Side-chain swaps in a minibinder against a Sphingomonadales urease

The target is a protein annotated as a urease from Sphingomonadales, possibly just one domain of it. The site is a mostly helical surface, with a hydrophobic patch bordered by several acidic side chains.

Target sequence: MIVTALTLLFAAQAAALGEDYPPCDQEKADQGIQSAMNICAYNDYRKADADLNATWKKAAANAKAIDADADTSQFAELLASQRAWLAYRDAQCELETNRYLGGSIMPLVRANCLESMTEKRTAELNKYLEFPN

Starting minibinder, 75 residues: MKIDLTLNPSNDEPDLKDLVDEVDAFLDEVDPSDVEKITNYVRRKAAEFAKKKGLSKYKFLKLFVNLMRHARFER

Predicted complex (target, then binder):
């Protein structure tokens, strides 16, 4: 795997090829080393992504159970909503990140955007789960 | 000590809520096209909060970016 000249974009591609990503060196990040801050910010997003995936599994199972009981289409509607949200999240975070074009802070800005939007979506799915059947 | 610096509704950190409320009050009064004034204000408030809470440089930068994101895209 070649990750040298295309480092920042290849971090996303490396994650797509497997689930490994460099560990966060919190001590260096806390000292303000930009590359460490970028890596730690993406790891914070990965935690938010994992939380979303866990919540999604619950929301999907809930919608399927409702559909089986009431012969409805809640899961199909929820899935369509989730896919639209994912596309929106990625486009919005590109828009926000491009305000820092050419800056070494761009990966941190992208990761923070992804984390923030993903945590907000998890909260939305939890509200969905709290809605009476 | 880890402080949750996300600005979503599920975050119950009282000092962060107060900070966001203060920033929102400023944003209600400022010309929204005055990006330099907004950026300088947000940087100063994030730095004051970071000093008060003993935040690392990483936590300060996350806070600043999250507040700028809030100011520019979420109000």
């Amino acid at each position: 795997m070649i990750v040298t000249a295309l480092t920042l974009l290849f971090a996303a591609q490396a994650a797509a090829l497997g689930e490994d990503y460099p560990p966060c060196d919190q001590e260096k990040a806390d000292q303000g080393i930009q590359s460490a801050m970028n890596i730690c910010a993406y790891n914070d997003y990965r935690k938010a992504d994992a939380d979303l995936n866990a919540t999604w599994k619950k929301a999907a199972a809930n919608a399927k159970a409702i559909d089986a009981d009431a012969d409805t289409s809640q899961f199909a509607e929820l899935l369509a909503s989730q896919r639209a949200w994912l596309a929106y999240r990625d486009a919005q975070c590109e828009l926000e990140t491009n305000r820092y074009l050419g800056g070494s802070i761009m990966p941190l800005v992208r990761a923070n955007c992804l984390e923030s939007m993903t945590e907000k979506r998890t909260a939305e799915l939890n509200k969905y789960l709290e809605f009476p059947n | 000590m880890k402080i949750d610096l996300t600005l979503n509704p599920s975050n119950d950190e009282p000092d962060l809520k107060d900070l966001v409320d203060e920033v929102d009050a400023f944003l209600d009064e400022v010309d929204p096209s005055d990006v330099e004034k907004i950026t300088n204000y947000v940087r100063r408030k994030a730095a004051e909060f970071a000093k008060k809470k003993g935040l690392s440089k990483y936590k300060f930068l996350k806070l600043f970016v999250n507040l700028m994101r809030h100011a520019r895209f979420e109000r």

The binder lays its third helix across this surface, with Tyr58, Leu61 and Val65 over the patch formed by the target's Met37, Ile105, Leu108 and Val109. Nothing here is measured in the lab: structures and outcomes alike come from a predictive model. Each trial starts from the best design so far, called the parent.

Trial 1 is M1K/V35E, at the binder's N-terminus and in its second helix, where neither old residue has a steady partner on the target. The model finds the variant more likely to bind, and it becomes the parent. Lys1 stays free, while Glu35 forms a salt bridge with target Arg99. That charge pair is the likelier cause, though the swaps are not tested separately.

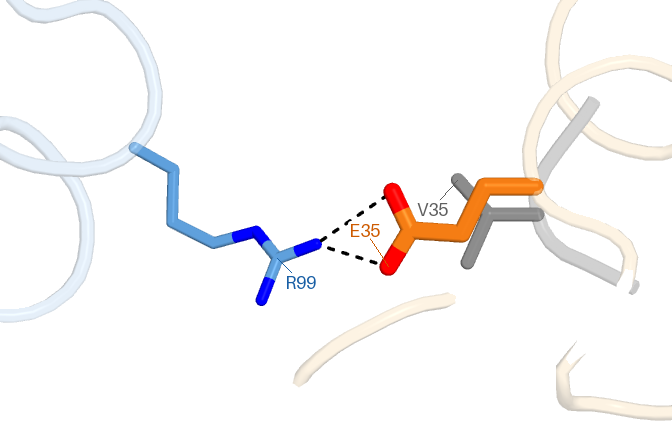
V35E beside target Arg99, with the old side chain in gray, the new one in orange and the target in blue. In every panel, a dashed line is a polar contact in that particular model; only those that persist from model to model count as bonds in the text.

Trial 2 is T6S/K17R. Binder Thr6, in the N-terminal loop, rests on target Glu115 and hydrogen-bonds to Glu119, while Lys17 in the first helix makes no lasting contact. Predicted binding is essentially unchanged, so the parent stays. Ser6 only grazes target Glu119, which suggests that the threonine's contacts are dispensable.

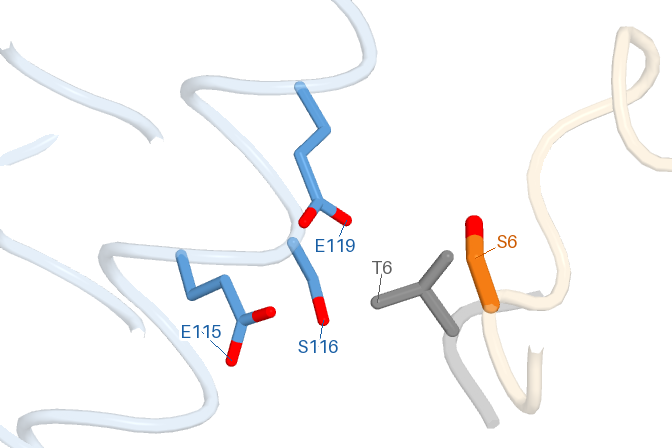
T6S with target Glu115, Ser116 and Glu119.

Trial 3 is K57A. At the start of the third helix, binder Lys57 lies against target Gln31 and Gly32 and shares a backbone hydrogen bond with Asp30. By the model, this design is far less likely to bind. Alanine keeps the backbone bond but loses the packing, so the lysine side chain seems to contribute something of its own.

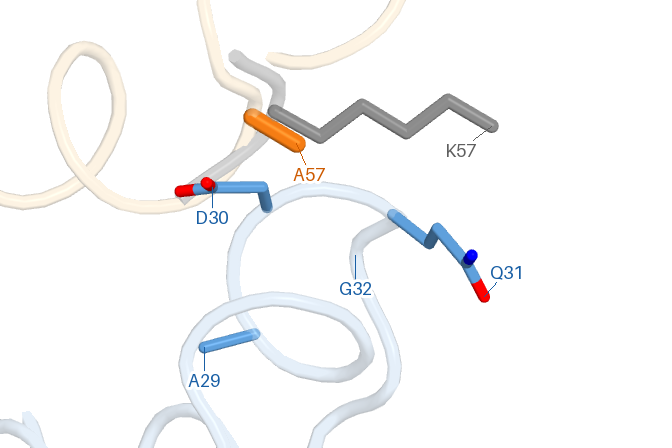
K57A with target Ala29 through Gly32.

Trial 4 is L61S/R69M. Binder Leu61 sits on target Met37, Ile105 and Leu108, and binder Arg69 touches target Cys113 and pairs with Glu96. Binding becomes much less likely in the prediction, which cannot place the binder reliably. A hydrophobic anchor and a salt bridge go together, and either loss could be responsible.

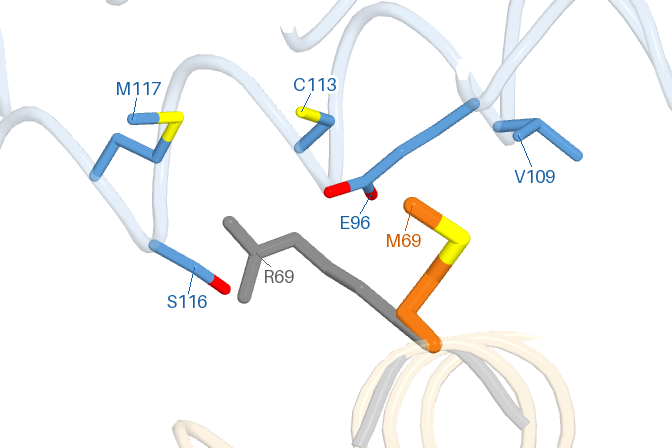
R69M overlaid on the parent's pose, near target Glu96, Cys113 and Ser116.

Trial 5, E35Y/F73L, replaces the binder glutamate paired with target Arg99 and the phenylalanine spread over target Leu95, Glu96 and Arg99. The model rates it less likely to bind. Tyr35 finds no steady partner, and Leu73 reaches only target Glu96. Both swaps let go of target Arg99, a plausible reason for the decline.

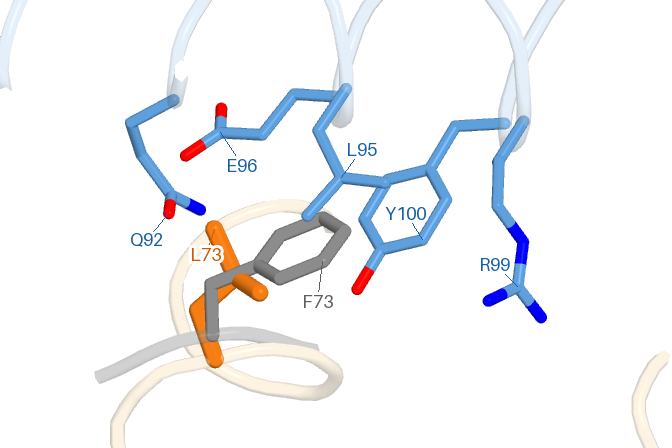
F73L with target Leu95, Glu96 and Arg99.

Trial 6 is S56K/R69K. Binder Ser56, just before the third helix, hydrogen-bonds to target Asp30, and Arg69 bridges to target Glu96. The variant comes out about as likely to bind in the model and is not kept. Lys56 still leans on target Asp30, and Lys69 preserves the salt bridge, so a positive charge may suffice at 69. Binder Thr6 again loses contacts at no evident cost.

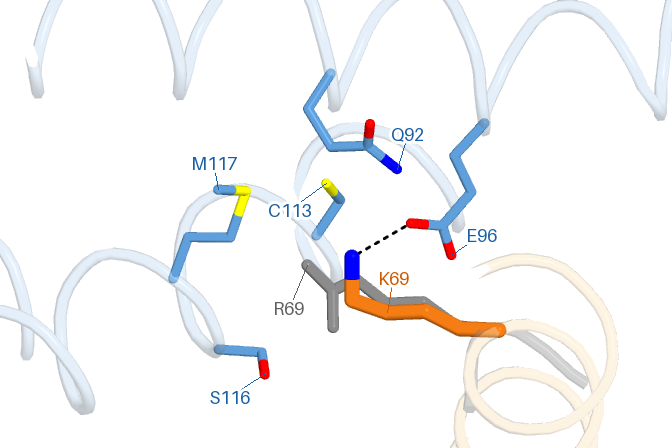
R69K with target Glu96, Cys113 and Ser116.

Trial 7 is Y58N/L61N. Binder Tyr58 nestles among target Ala29, Met37, Cys40, Ala41 and Leu108 and hydrogen-bonds to Asp44, with binder Leu61 on the patch beside it. The predicted likelihood of binding drops steeply, and no dependable pose emerges. Short, polar asparagines probably cannot cover this nonpolar surface, though the share of each swap is unknown.

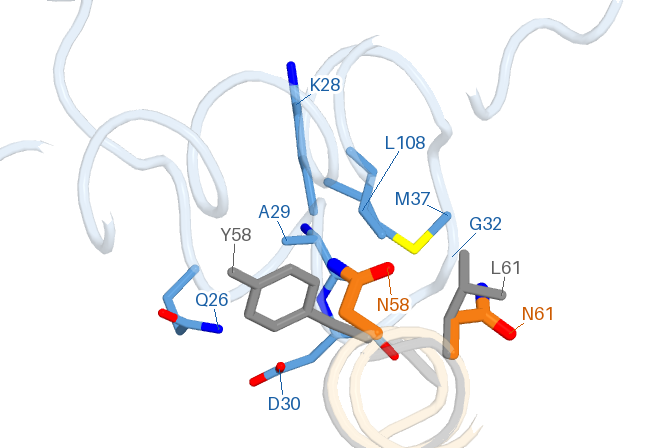
Y58N/L61N overlaid on the parent's pose, near target Ala29, Met37 and Leu108.

Trial 8, L61T, changes only the binder leucine that spans target Met37, Ile105 and Leu108. The model judges binding far less likely. Of those partners, Thr61 retains just Leu108. Together with the serine and asparagine variants, this suggests that the position needs leucine's reach and hydrophobicity.

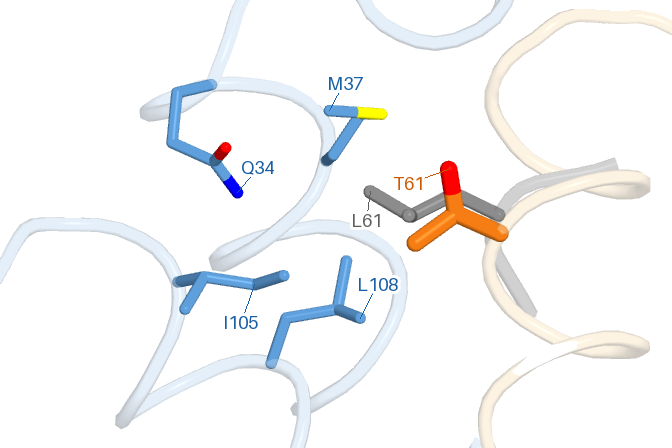
L61T with target Met37, Ile105 and Leu108.

Trial 9 is S56N/R72Q. Binder Ser56 bonds to target Asp30, while binder Arg72 lies against target Arg99, despite their like charges, and hydrogen-bonds to Tyr100. The result is less likely to bind, by the model. Asn56 keeps the serine's contacts, but Gln72 loses target Tyr100 and hardly reaches Arg99. That points tentatively to position 72, where arginine's contacts may outweigh the repulsion.

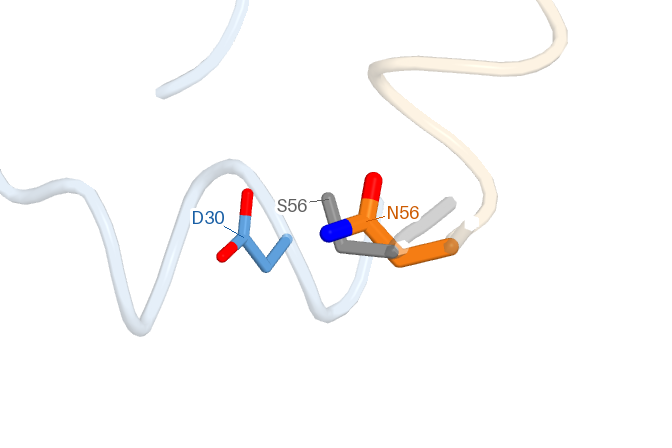
S56N with target Asp30.

Trial 10 is K2W/F73Y. Binder Lys2 sits near the like-charged target Lys47, and binder Phe73 covers target Leu95, Glu96 and Arg99. The model makes this pair much less likely to bind. The binder shifts, with Trp2 unengaged and Tyr73 touching only target Glu96. The added hydroxyl may fit poorly, but the tryptophan cannot be excluded as a cause.

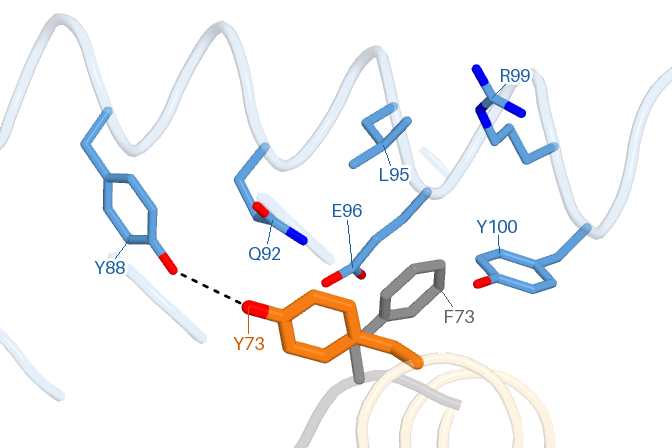
F73Y with target Leu95, Glu96 and Arg99.

Trial 11, S10A/K57A, changes a binder loop serine with no steady contact and the lysine lying on target Gln31 and Gly32. Predicted binding is less likely than for the parent. Ala57 again keeps only its backbone bond, and Ala10 remains unengaged. The drop is milder than with K57A alone, for no reason the contacts make clear.

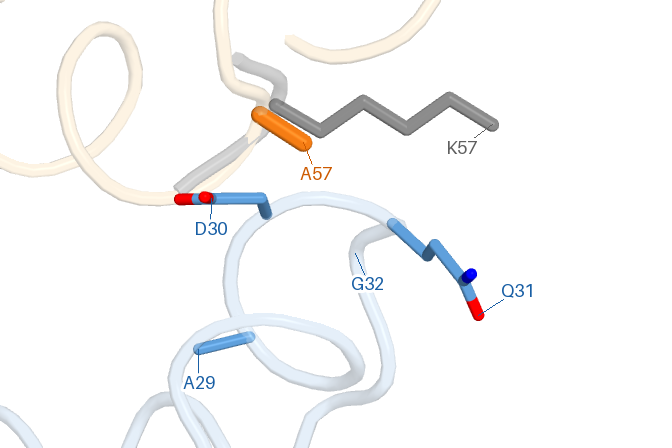
K57A with target Asp30, Gln31 and Gly32.

Trial 12 is K62G/F73Y. Binder Lys62 forms salt bridges with target Asp44 and Glu115 and hydrogen-bonds to Asn112, while binder Phe73 rests on target Leu95, Glu96 and Arg99. The variant is far less likely to bind by the model, which settles on no trustworthy pose. Glycine removes the charge and may loosen the helix, and the tyrosine could add to the damage.

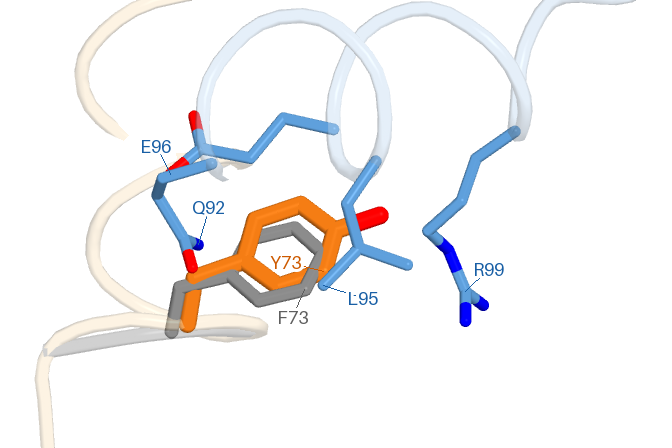
F73Y overlaid on the parent's pose, near target Leu95, Glu96 and Arg99.

Trial 13, K62A, changes only the binder lysine between target Asp44 and Glu115. The modelled chance of binding falls sharply, and the placement is again uncertain. Since alanine suits helices well, the missing side-chain interactions are the likelier explanation.

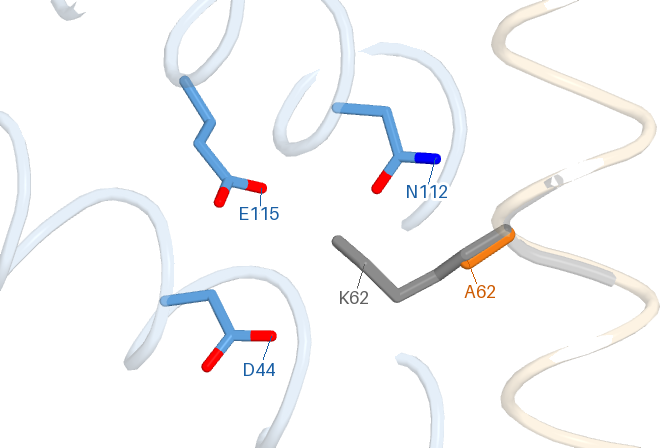
K62A overlaid on the parent's pose, near target Asp44, Asn112 and Glu115.

Trial 14, K57N, returns to the binder lysine beside target Asp30, Gln31 and Gly32. The model finds it much less likely to bind. Yet Asn57 keeps these contacts and adds a hydrogen bond to the backbone of target Asp30, so local contacts do not explain the result. Lysine's charge near an acidic surface, or its length, may be what counts.

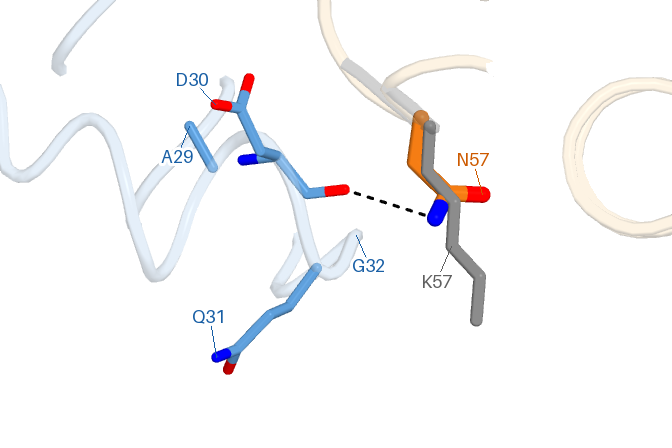
K57N with target Ala29 through Gly32.

Trial 15 is D4H, in the binder's N-terminal loop, where Asp4 lies close to the similarly negative target Glu119. This design is more likely to bind, by the model, and becomes the parent. His4 makes no steady contact, so relief of repulsion is the probable gain. Binder Lys62 also loses its hydrogen bonds to target Asn112, hinting that its salt bridges matter more.

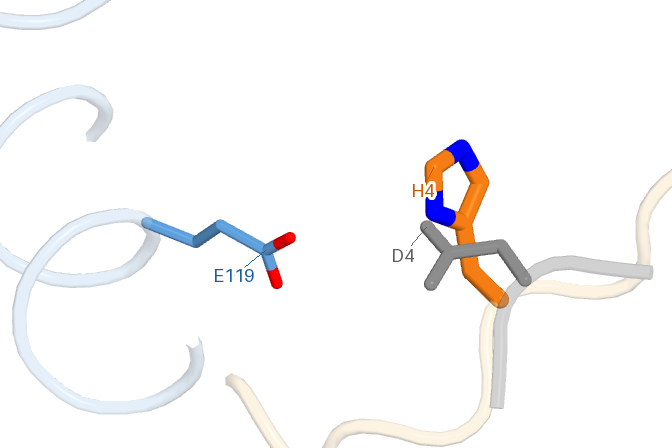
D4H with target Glu119.

Trial 16, K2L/K57L, replaces the binder lysines near target Lys47 and against target Gln31 and Gly32. Binding is predicted to be far less likely. The pose moves, Leu2 has no stable partner, and Leu57 touches only target Gly32, losing the backbone bond to Asp30. Hydrophobic bulk seems no substitute for lysine at 57, though position 2 may contribute.

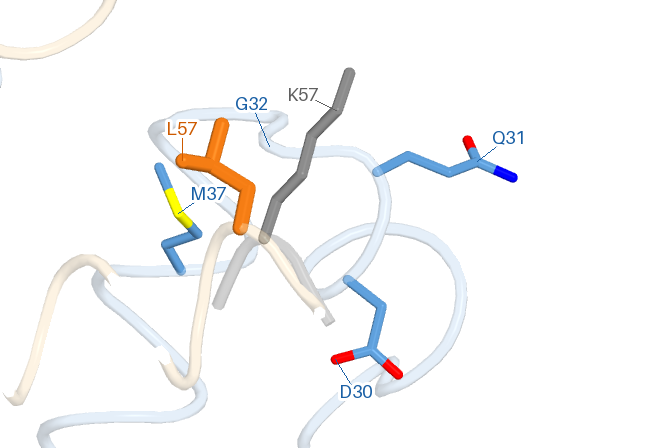
K57L with target Asp30, Gln31, Gly32 and Met37.

Trial 17 makes K57A in the His4 parent, where binder Lys57 still lies along target Gln31 and Gly32. The model rates it far less likely to bind. Ala57 holds only the backbone bond to target Asp30, and the binder shifts. The preference for lysine evidently persists in this background.

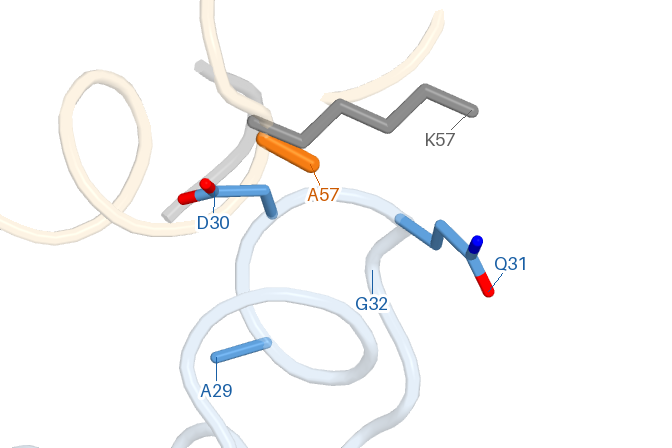
K57A with target Ala29, Asp30, Gln31 and Gly32.

Trial 18 is P9N/V20I, in the binder's N-terminal loop and first helix, at residues without steady target contacts. The variant is more likely to bind in the model and is kept. Neither new residue engages the target, but neighboring binder Asn8 gains a hydrogen bond to target Ser116, and binder Lys62 and Val65 regain target Asn112 and Leu108, respectively. Removing proline may free the loop, or isoleucine may adjust the binder's own packing.

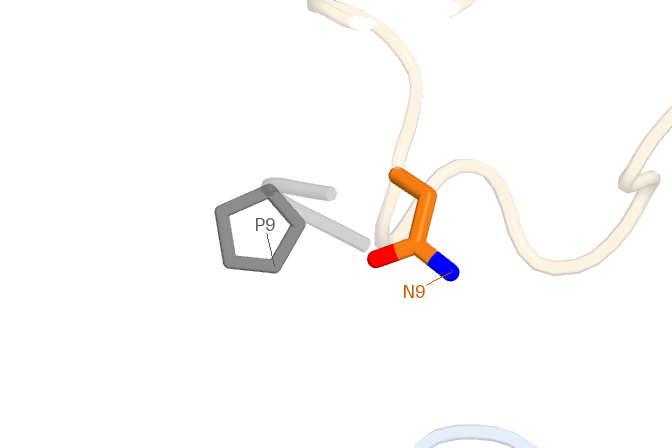
P9N with the two binders superposed and no target residue near enough to draw.

The best design overall carries M1K/D4H/P9N/V20I/V35E. By the model it is far more likely to bind than the start, with a confidently predicted interface in which binder His4 now hydrogen-bonds to target Glu119 and binder Glu74 pairs with target Lys120.

Final sequence: KKIHLTLNNSNDEPDLKDLIDEVDAFLDEVDPSDEEKITNYVRRKAAEFAKKKGLSKYKFLKLFVNLMRHARFER

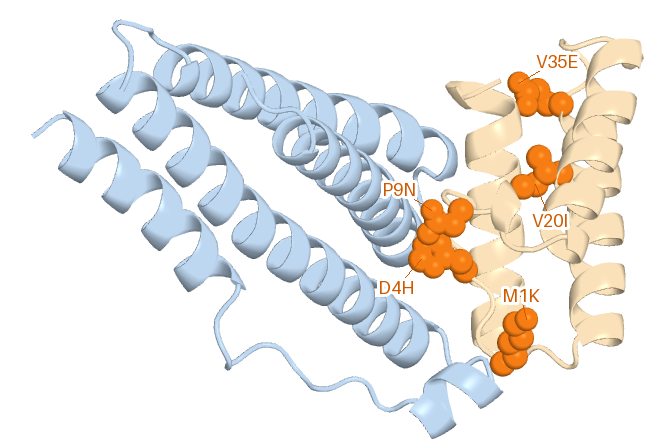
The whole final complex, with the target in pale blue, the binder in pale orange and the side chains that differ from the start as orange spheres.

Against this target, the predictions favor a helix with large side chains on the hydrophobic patch and positive charges around it. On the binder, that means leucine at 61, probably tyrosine at 58, lysine at 62 between target Asp44 and Glu115, and lysine at 57, where no replacement tried does as well. Either arginine or lysine at 69 appears to serve target Glu96. Around target Arg99, the predictions favor binder Glu35, Arg72 and Phe73, though that evidence comes from paired swaps. They disfavor small polar residues on the patch, loss of the lysine at 57 or 62, and an acid at binder position 4 beside target Glu119. The predicted gains all come from outside the third helix, with its side chains left intact.